# What does a PIN domain surface want from a minibinder?

The binder covers a mostly helical surface on a PIN domain-containing protein from Streptosporangiaceae. A strip of alanine, valine and leucine runs beside a tyrosine and two histidines, with arginines at both ends. The 94-residue minibinder meets it mainly through its first and fourth helices.

Target sequence: MAEVVKRRQRVRPRELGALILDNEGLSRAATDRAMYVRLHAAHLDGRRVLTSAAILAEALRGTPRDAGIHRVLGGVVVEPVSKALGERAGKLIGAAGLATDQAVDAMVAATALAQEGPVVIVTSDVPHLTALTAGHERVQTVHVDKIGR

Starting binder sequence: SDKVVIKNEEDAVAFTKSILAAFADIYENNGGEEADAKADAIVEKTRLQLKSLLNSGETNPSAEIGKALLKKYDIDEMDEYDILDFAFDFYDAM

Structure prediction before any mutation:
């Protein structure tokens, strides 16, 4: 099992933006050096890099293939799903007219909405995350293949 | 230059950002084997810079943090991921 590198996000006095990864964003960072560099660039530009604890259920299997994910997680804040955040995710599904199979995407969306400042969600499911964050102009959804363009 | 002198937090921040900028520039402008070759060259240059930092006479808190972080690596074996992880940890400690 690969050793997990533990990291701390730097606390800044100014308003912080955020970059939020779903499973595809996290997985791409584990296999693509350019994406890994972009995550570090986000940190140095003063953005927090986050994912939801719900994403870990999609990303990790307890096998040696997890090693790359664990390396990436060393530089990523994993946000728990609190009662309030779970309730908000459910309301986002309802408002978007979606079904419960969007629960994980909705928890990612709720995590994004809990962050201050501009937020970018990195995902391969742009339509669903755009619908779940509709009306919140400070939250952008970017396809994992188009980040940095 | 292969020599790195860290006198304060600003120097440490500039150094870590310069490492990241070098790799980011490569991946923005190159693909495939050319990107790999350029990244390898940056890795080799950065290893020399890290040896310079480790062996420097600087005793200020920022330089000492950098030296302490480097103790968990064999600099001659650091790859791109090790270098990026070191740069982030150094930056984060500032």
């Amino acid at each position: 099992m690969a050793e997990v590198v533990k990291r701390r996000q730097r606390v800044r006095p100014r308003e912080l933006g955020a970059l939020i990864l779903d499973n595809e964003g996290l997985s791409r960072a584990a296999t693509d050096r350019a994406m890994y560099v972009r995550l570090h660039a986000a940190h140095l530009d003063g953005r927090r890099v986050l994912t939801s604890a719900a994403i870990l259920a999609e990303a990790l299997r307890g096998t040696p293939r997890d090693a790359g994910i664990h390396r990436v997680l060393g530089g990523v804040v994993v946000e728990p799903v609190s009662k309030a955040l779970g309730e908000r995710a459910g309301k986002l599904i309802g408002a978007a007219g979606l079904a419960t199979d969007q629960a994980v995407d909705a928890m990612v969306a709720a995590t994004a909405l809990a962050q201050e400042g501009p937020v970018v969600i990195v995902t391969s499911d742009v339509p669903h995350l755009t619908a779940l964050t509709a009306g919140h102009e400070r939250v952008q959804t970017v396809h994992v293949d188009k980040i940095g363009r | 230059s292969d020599k790195v002198v860290i006198k304060n937090e600003e120097d440490a921040v500039a150094f870590t950002k310069s490492i990241l900028a070098a790799f980011a520039d490569i991946y923005e402008n190159n693909g495939g084997e050319e990107a790999d070759a350029k990244a390898d060259a940056i890795v080799e240059k950065t290893r020399l810079q890290l040896k310079s930092l480790l062996n420097s006479g600087e005793t200020n808190p920022s330089a000492e943090i950098g030296k302490a972080l480097l103790k968990k690596y064999d600099i001659d074996e650091m790859d791109e991921y090790d270098i990026l992880d070191f740069a982030f940890d150094f930056y984060d400690a500032m």

All structures and binding outcomes here are predicted, not measured. Each candidate adds mutations to the running best, initially the starting binder, and is compared with it.

## Candidate 1

Does the variant with leucine in place of Glu80 bind the target less well than the running best?

Prediction: No, it binds far better, and becomes the running best. On the fourth helix, Glu80 forms a salt bridge with target Arg33. Leucine still rests against that arginine, while binder Asp40 takes over the bridge and binder Tyr81 gains a hydrogen bond to the backbone of target Asp32. Arg33 plausibly favors a nonpolar neighbor for its stem, with its charge paired from elsewhere.

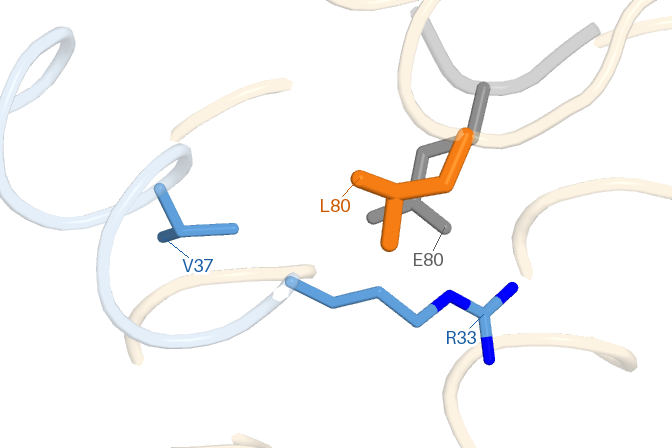
Leucine (orange) in place of Glu80 (gray), with target Arg33 and Val37 (blue). In every panel, a dashed line is a polar contact in that particular model; some don't hold up in repeat predictions, and the text doesn't count them.

## Candidate 2

Do arginine in place of Tyr27 and asparagine in place of Asp40 push affinity up or down?

Prediction: Down, by a lot. Tyr27, on the first helix, covers target Arg33, Ala34 and Val37, whereas arginine finds no lasting partner. On the second helix, Asn40 loses the salt bridge to Arg33, and the binder shifts position. Lost packing and lost charge pairing may both contribute.

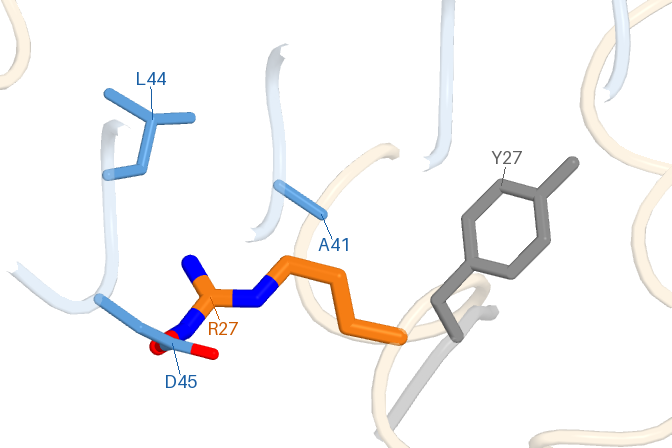
Arginine in place of Tyr27, the old binder overlaid on the new pose, with target Ala41, Leu44 and Asp45.

## Candidate 3

With lysine in place of Tyr27 and tryptophan in place of Tyr81, is binding tightened or loosened?

Prediction: Greatly loosened, by the look of it. Tyr81, on the fourth helix, hydrogen-bonds to the target backbone at Ala29 and Asp32 and lies against Ala30, Arg33, Tyr36 and Arg71. Both tyrosines around target Arg33 are replaced at once, and no reliable placement emerges from which to read new contacts.

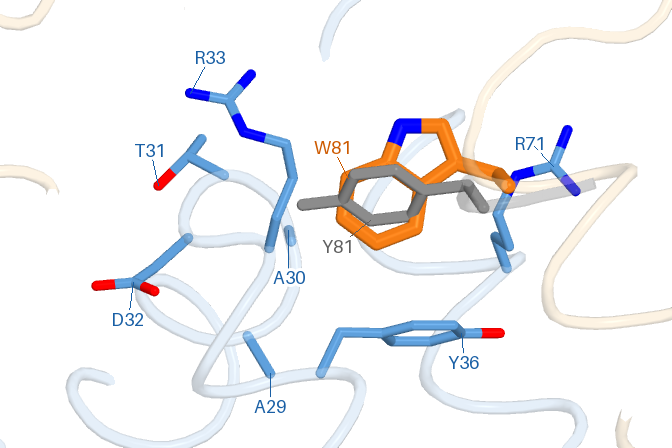
Tryptophan in place of Tyr81, with target Asp32, Arg33, Tyr36 and Arg71.

## Candidate 4

Is the variant with tryptophan in place of Leu20 and glutamine in place of Asp40 going to bind worse?

Prediction: Yes, worse. Leu20, on the first helix, fits against target His40, Ala41 and Leu44. Tryptophan loses Ala41, perhaps through its bulk, and glutamine gives up the salt bridge to target Arg33. Either could be responsible.

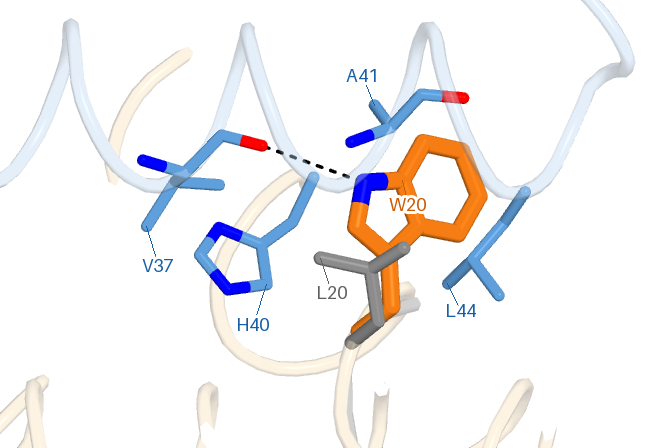
Tryptophan in place of Leu20, with target Val37, His40, Ala41 and Leu44.

## Candidate 5

Is binding worse or better with isoleucine in place of Asp85 and aspartate in place of Tyr91?

Prediction: Far worse. Both sit on the fourth helix. Asp85 hydrogen-bonds to target Tyr36 and pairs with target Arg71, while Tyr91 lies against target Arg10, His43 and Leu44 and hydrogen-bonds to Arg12. The variant cannot be placed with confidence, but a small charged group seems a poor substitute for that broad ring.

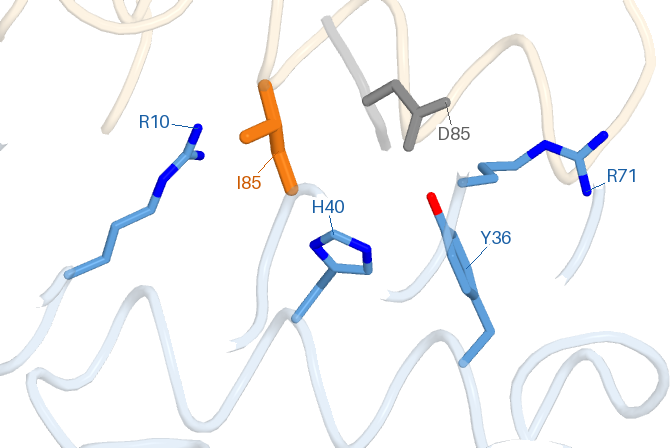
Isoleucine in place of Asp85, with target Tyr36, His40 and Arg71.

## Candidate 6

Does the variant with isoleucine in place of Tyr81 and asparagine in place of Leu84 bind less well?

Prediction: Yes, less well. Isoleucine keeps target Tyr36 and Arg71, but loses Arg33 and has no hydroxyl to offer the target backbone. One helical turn along, Leu84 presses on target Tyr36, Val37 and His40, which asparagine only grazes. The two effects cannot be separated here.

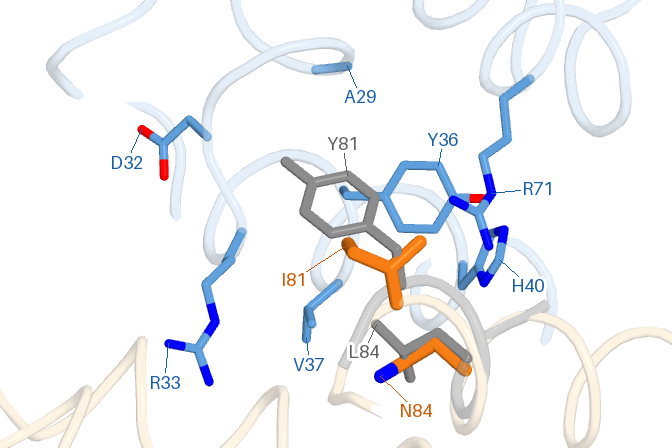
Isoleucine in place of Tyr81 and asparagine in place of Leu84, with target Arg33, Tyr36, His40 and Arg71.

## Candidate 7

Which way do methionine in place of Tyr27 and glutamine in place of Tyr81 push affinity?

Prediction: Sharply down. Flexible chains replace the two rings that contact target Arg33, and presumably cannot supply the same flat packing surfaces. The modelled arrangement is too uncertain to show what they touch.

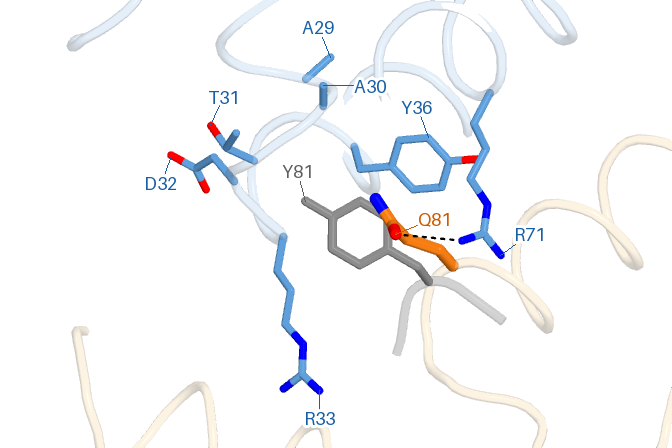
Glutamine in place of Tyr81, with target Asp32, Arg33, Tyr36 and Arg71.

## Candidate 8

With isoleucine in place of both Leu20 and Asp85, is binding tightened or loosened?

Prediction: Seemingly neither, so the running best stays. Ile20 keeps target His40 and Leu44. Ile85 loses the polar bonds to target Tyr36 and Arg71, but binder Asp79 now pairs with Arg71, possibly compensating. Tolerance of Ile85 here suggests that replacing Tyr91 is the costlier mutation in candidate 5.

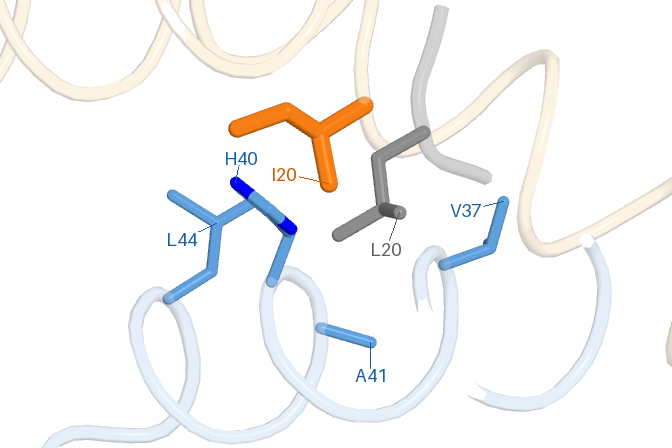
Isoleucine in place of Leu20, with target Val37, His40, Ala41 and Leu44.

## Candidate 9

Will the variant with alanine in place of Tyr27 and threonine in place of Tyr81 bind worse?

Prediction: Yes, far worse. These short side chains probably cannot fill the space the tyrosines occupy around target Arg33, Tyr36 and Val37. No dependable binding geometry is available to confirm this.

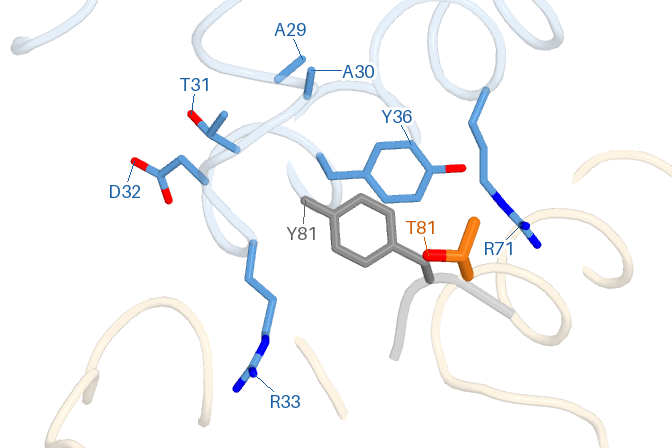
Threonine in place of Tyr81, with target Asp32, Arg33, Tyr36 and Arg71.

## Candidate 10

Is binding worse or better with valine in place of both Leu20 and Met94?

Prediction: Better, and both mutations are carried forward. Val20 meets target His40, Ala41 and Leu44 just as leucine does, and the binder's last residue only brushes target Arg10 either way. Binder Lys17 gains contact with target Leu44 and binder Asp92 hydrogen-bonds to target His43, though binder Tyr91 loses its bond to target Arg12. The smaller Val20 may help the helices settle, but neither mutation is tested alone.

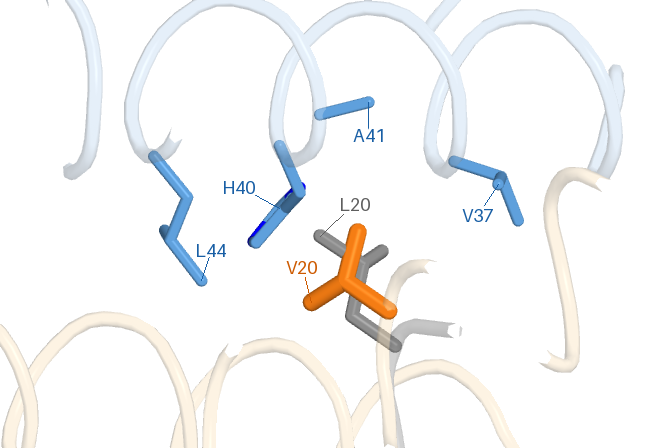
Valine in place of Leu20, with target Val37, His40, Ala41 and Leu44.

## Candidate 11

Does the variant with asparagine in place of Leu84 and arginine in place of Phe88 bind less well?

Prediction: No, it binds better, and becomes the running best. Asn84 keeps only target His40 among leucine's partners. Arg88, also on the fourth helix, preserves phenylalanine's packing against target His40, His43 and Gly75 and adds a hydrogen bond to His40, as does binder Asp85. Polar partners for this histidine may outweigh the lost nonpolar contact.

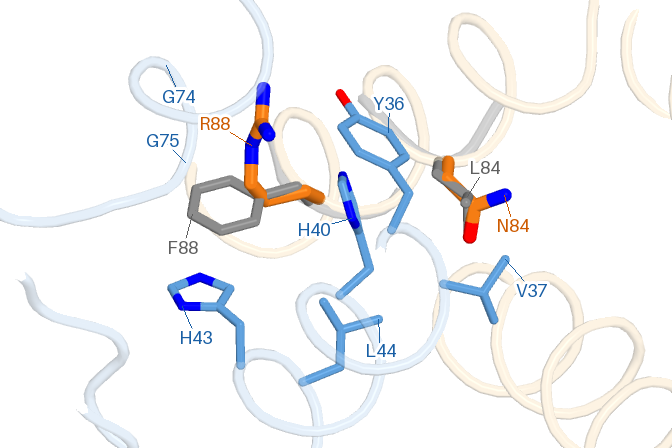
Arginine in place of Phe88 and asparagine in place of Leu84, with target Tyr36, His40, His43 and Gly75.

## Candidate 12

Would serine in place of Glu9 and threonine in place of Lys17 move affinity up or down?

Prediction: Neither direction, it seems, and they are not kept. Serine drops the salt bridge to target Arg10, and threonine hardly reaches target Leu44, where lysine rests. These first-helix contacts appear to contribute little.

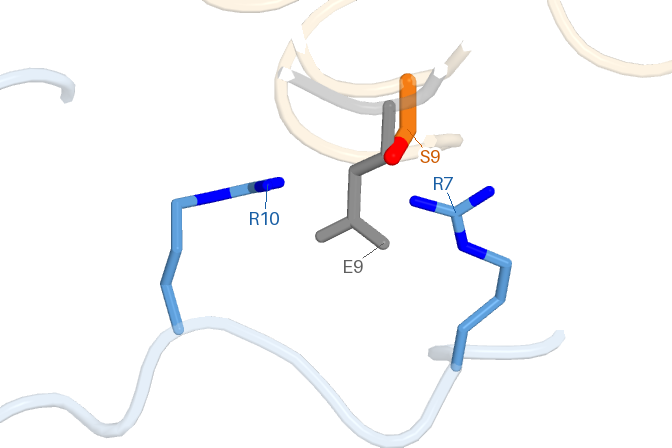
Serine in place of Glu9, with target Arg7 and Arg10.

## Candidate 13

With leucine in place of both Val20 and Tyr27, is binding tightened or loosened?

Prediction: Much loosened, by the look of it. Leu20 misses target Ala41, while Leu27 keeps target Ala34 but exchanges Arg33 and Val37 for Arg38. Binder Asp40 also loses Arg33, and binder Leu80 loses Val37. Thinner coverage of the target helix is a likely cause.

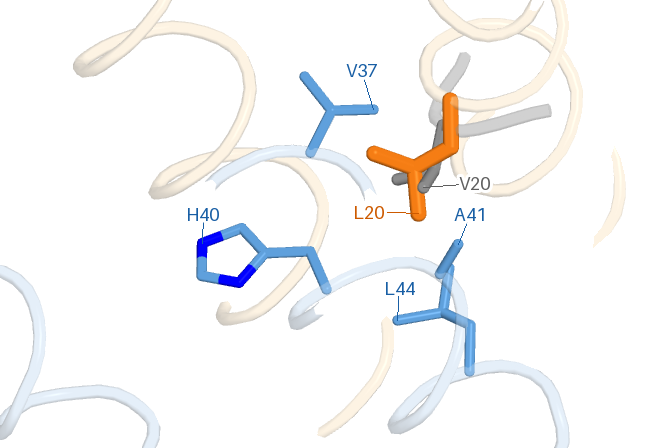
Leucine in place of Val20, with target Val37, His40, Ala41 and Leu44.

## Candidate 14

Is the variant with serine in place of Thr16 and leucine in place of Asn84 going to bind worse?

Prediction: No, about equally, so the running best stands. Position 16, on the first helix, only skims target Leu44 with either residue. Leucine regains target Tyr36 and Val37 without evident benefit, which hints that Arg88 matters more than Asn84 in candidate 11.

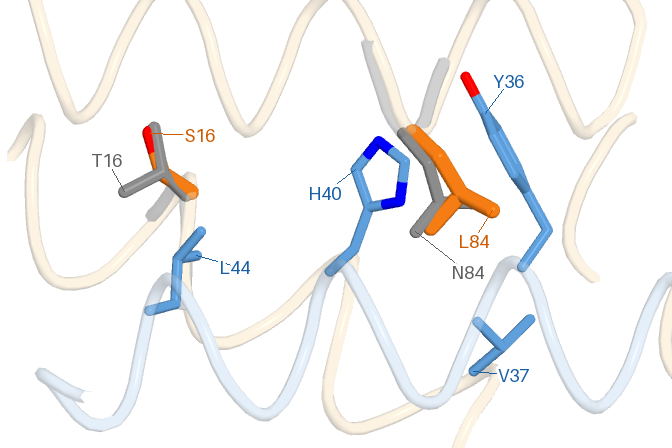
Leucine in place of Asn84 and serine in place of Thr16, with target Tyr36, Val37, His40 and Leu44.

## Candidate 15

Is binding worse or better with methionine in place of Ala24 and leucine in place of Tyr27?

Prediction: Neither; it is about unchanged, and the pair is not kept. Leu27 here retains target Arg33, Ala34 and Val37, although binder Asp40 loses its salt bridge. One turn away, methionine lies against target Val37 and Arg38, where alanine makes little contact. That added packing may offset the missing ring.

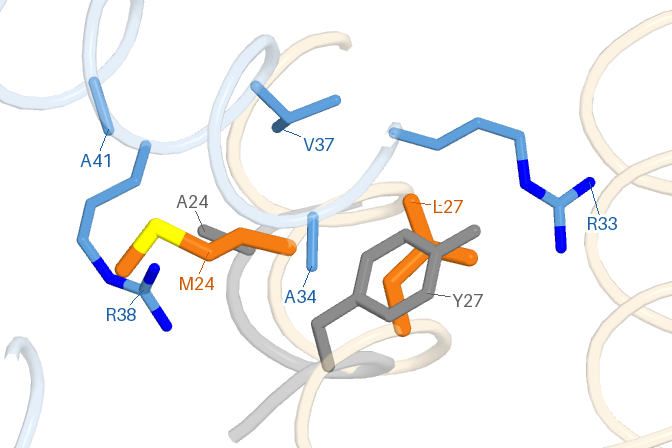
Leucine in place of Tyr27 and methionine in place of Ala24, with target Arg33, Ala34, Val37 and Arg38.

## Candidate 16

Does the variant with lysine in place of Asp40 and leucine in place of Asn84 bind less well?

Prediction: No, about as well, leaving the running best in place. Lysine forfeits the salt bridge to target Arg33, while leucine again covers target Tyr36, Val37 and His40. Either the bridge is dispensable or the restored packing makes up for it.

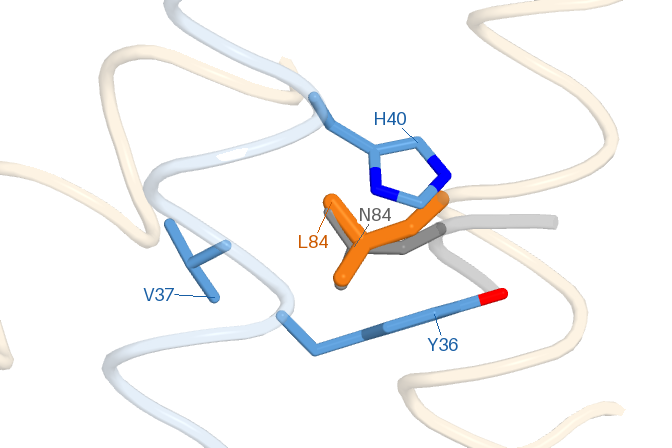
Leucine in place of Asn84, with target Tyr36, Val37 and His40.

## Candidate 17

Do valine in place of Phe23 and isoleucine in place of Asp79 push affinity up or down?

Prediction: Far down. Phe23, on the first helix, leans on target Val37, while Asp79, in a loop, scarcely meets target Arg71. The variant has no trustworthy docked position, and the old contacts alone do not explain so large a drop. The phenylalanine might also support the binder's own fold.

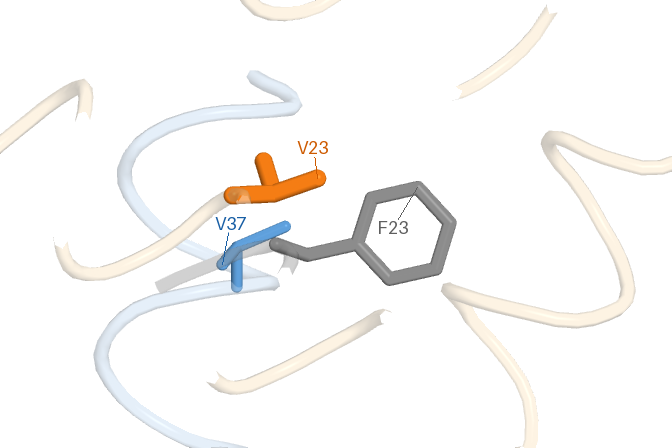
Valine in place of Phe23, with target Val37.

## Candidate 18

With isoleucine in place of Glu9 and arginine in place of Asn84, is binding tightened or loosened?

Prediction: Greatly loosened, it appears. Glu9 pairs with target Arg10 and Asn84 sits against target His40, but the new contacts cannot be assigned reliably. Since candidate 12 tolerates losing Glu9, the likelier cause is a long, charged arginine crowding the middle of the interface.

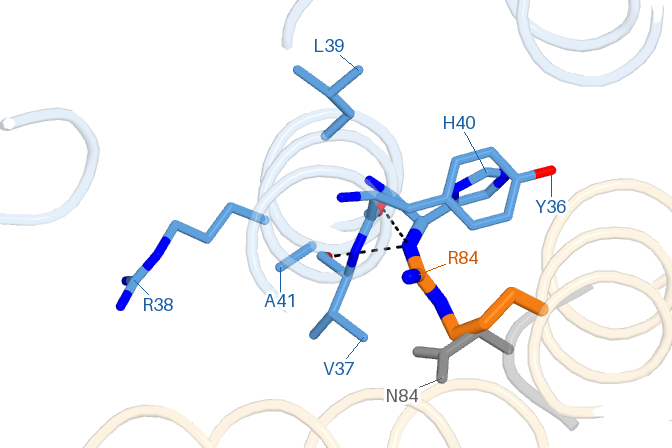
Arginine in place of Asn84, with target Tyr36, Val37, His40 and Ala41.

## Which design ranks highest?

Candidate 11 is the overall best, predicted to bind far better than the start and modelled with a confident interface. It carries valine in place of Leu20 and Met94, leucine in place of Glu80, asparagine in place of Leu84 and arginine in place of Phe88.

Final binder sequence: SDKVVIKNEEDAVAFTKSIVAAFADIYENNGGEEADAKADAIVEKTRLQLKSLLNSGETNPSAEIGKALLKKYDIDEMDLYDINDFARDFYDAV

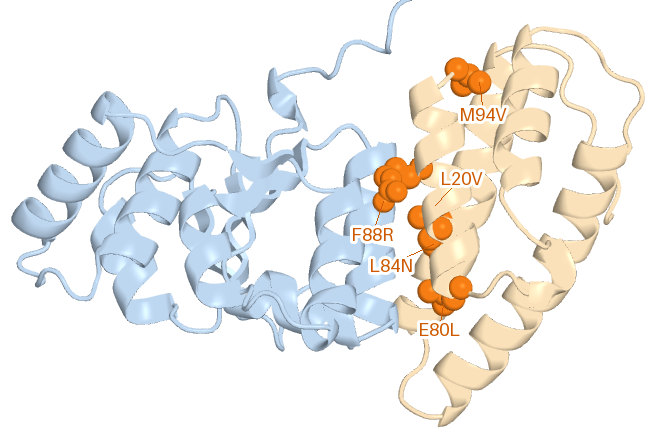
The final complex, with the target pale blue, the binder pale orange and side chains that differ from the start as orange spheres.

## What does this target want from a binder?

Around target Arg33, the predictions favor nonpolar and aromatic side chains. Binder Leu80 has the clearest support, as the only mutation tested alone, and is joined there by Tyr27 and Tyr81. Along target Val37, Ala41 and Leu44, the favored binder residues are Phe23, a compact nonpolar residue such as valine at position 20, and Tyr91.

At target His40, the predictions favor partners that pack and hydrogen-bond, with binder Arg88 and Asp85 beside either asparagine or leucine at position 84. The salt bridges from binder positions 9, 40 and 85 appear negotiable, since each is lost in a variant that ranks level with the running best.

The evidence on what to avoid comes from paired mutations, so it is less certain. The predictions disfavor replacing binder Tyr81, shrinking Phe23, and placing tryptophan at position 20, arginine at 84 or aspartate at 91. They also disfavor replacing Tyr27, except where leucine there is accompanied by methionine at position 24.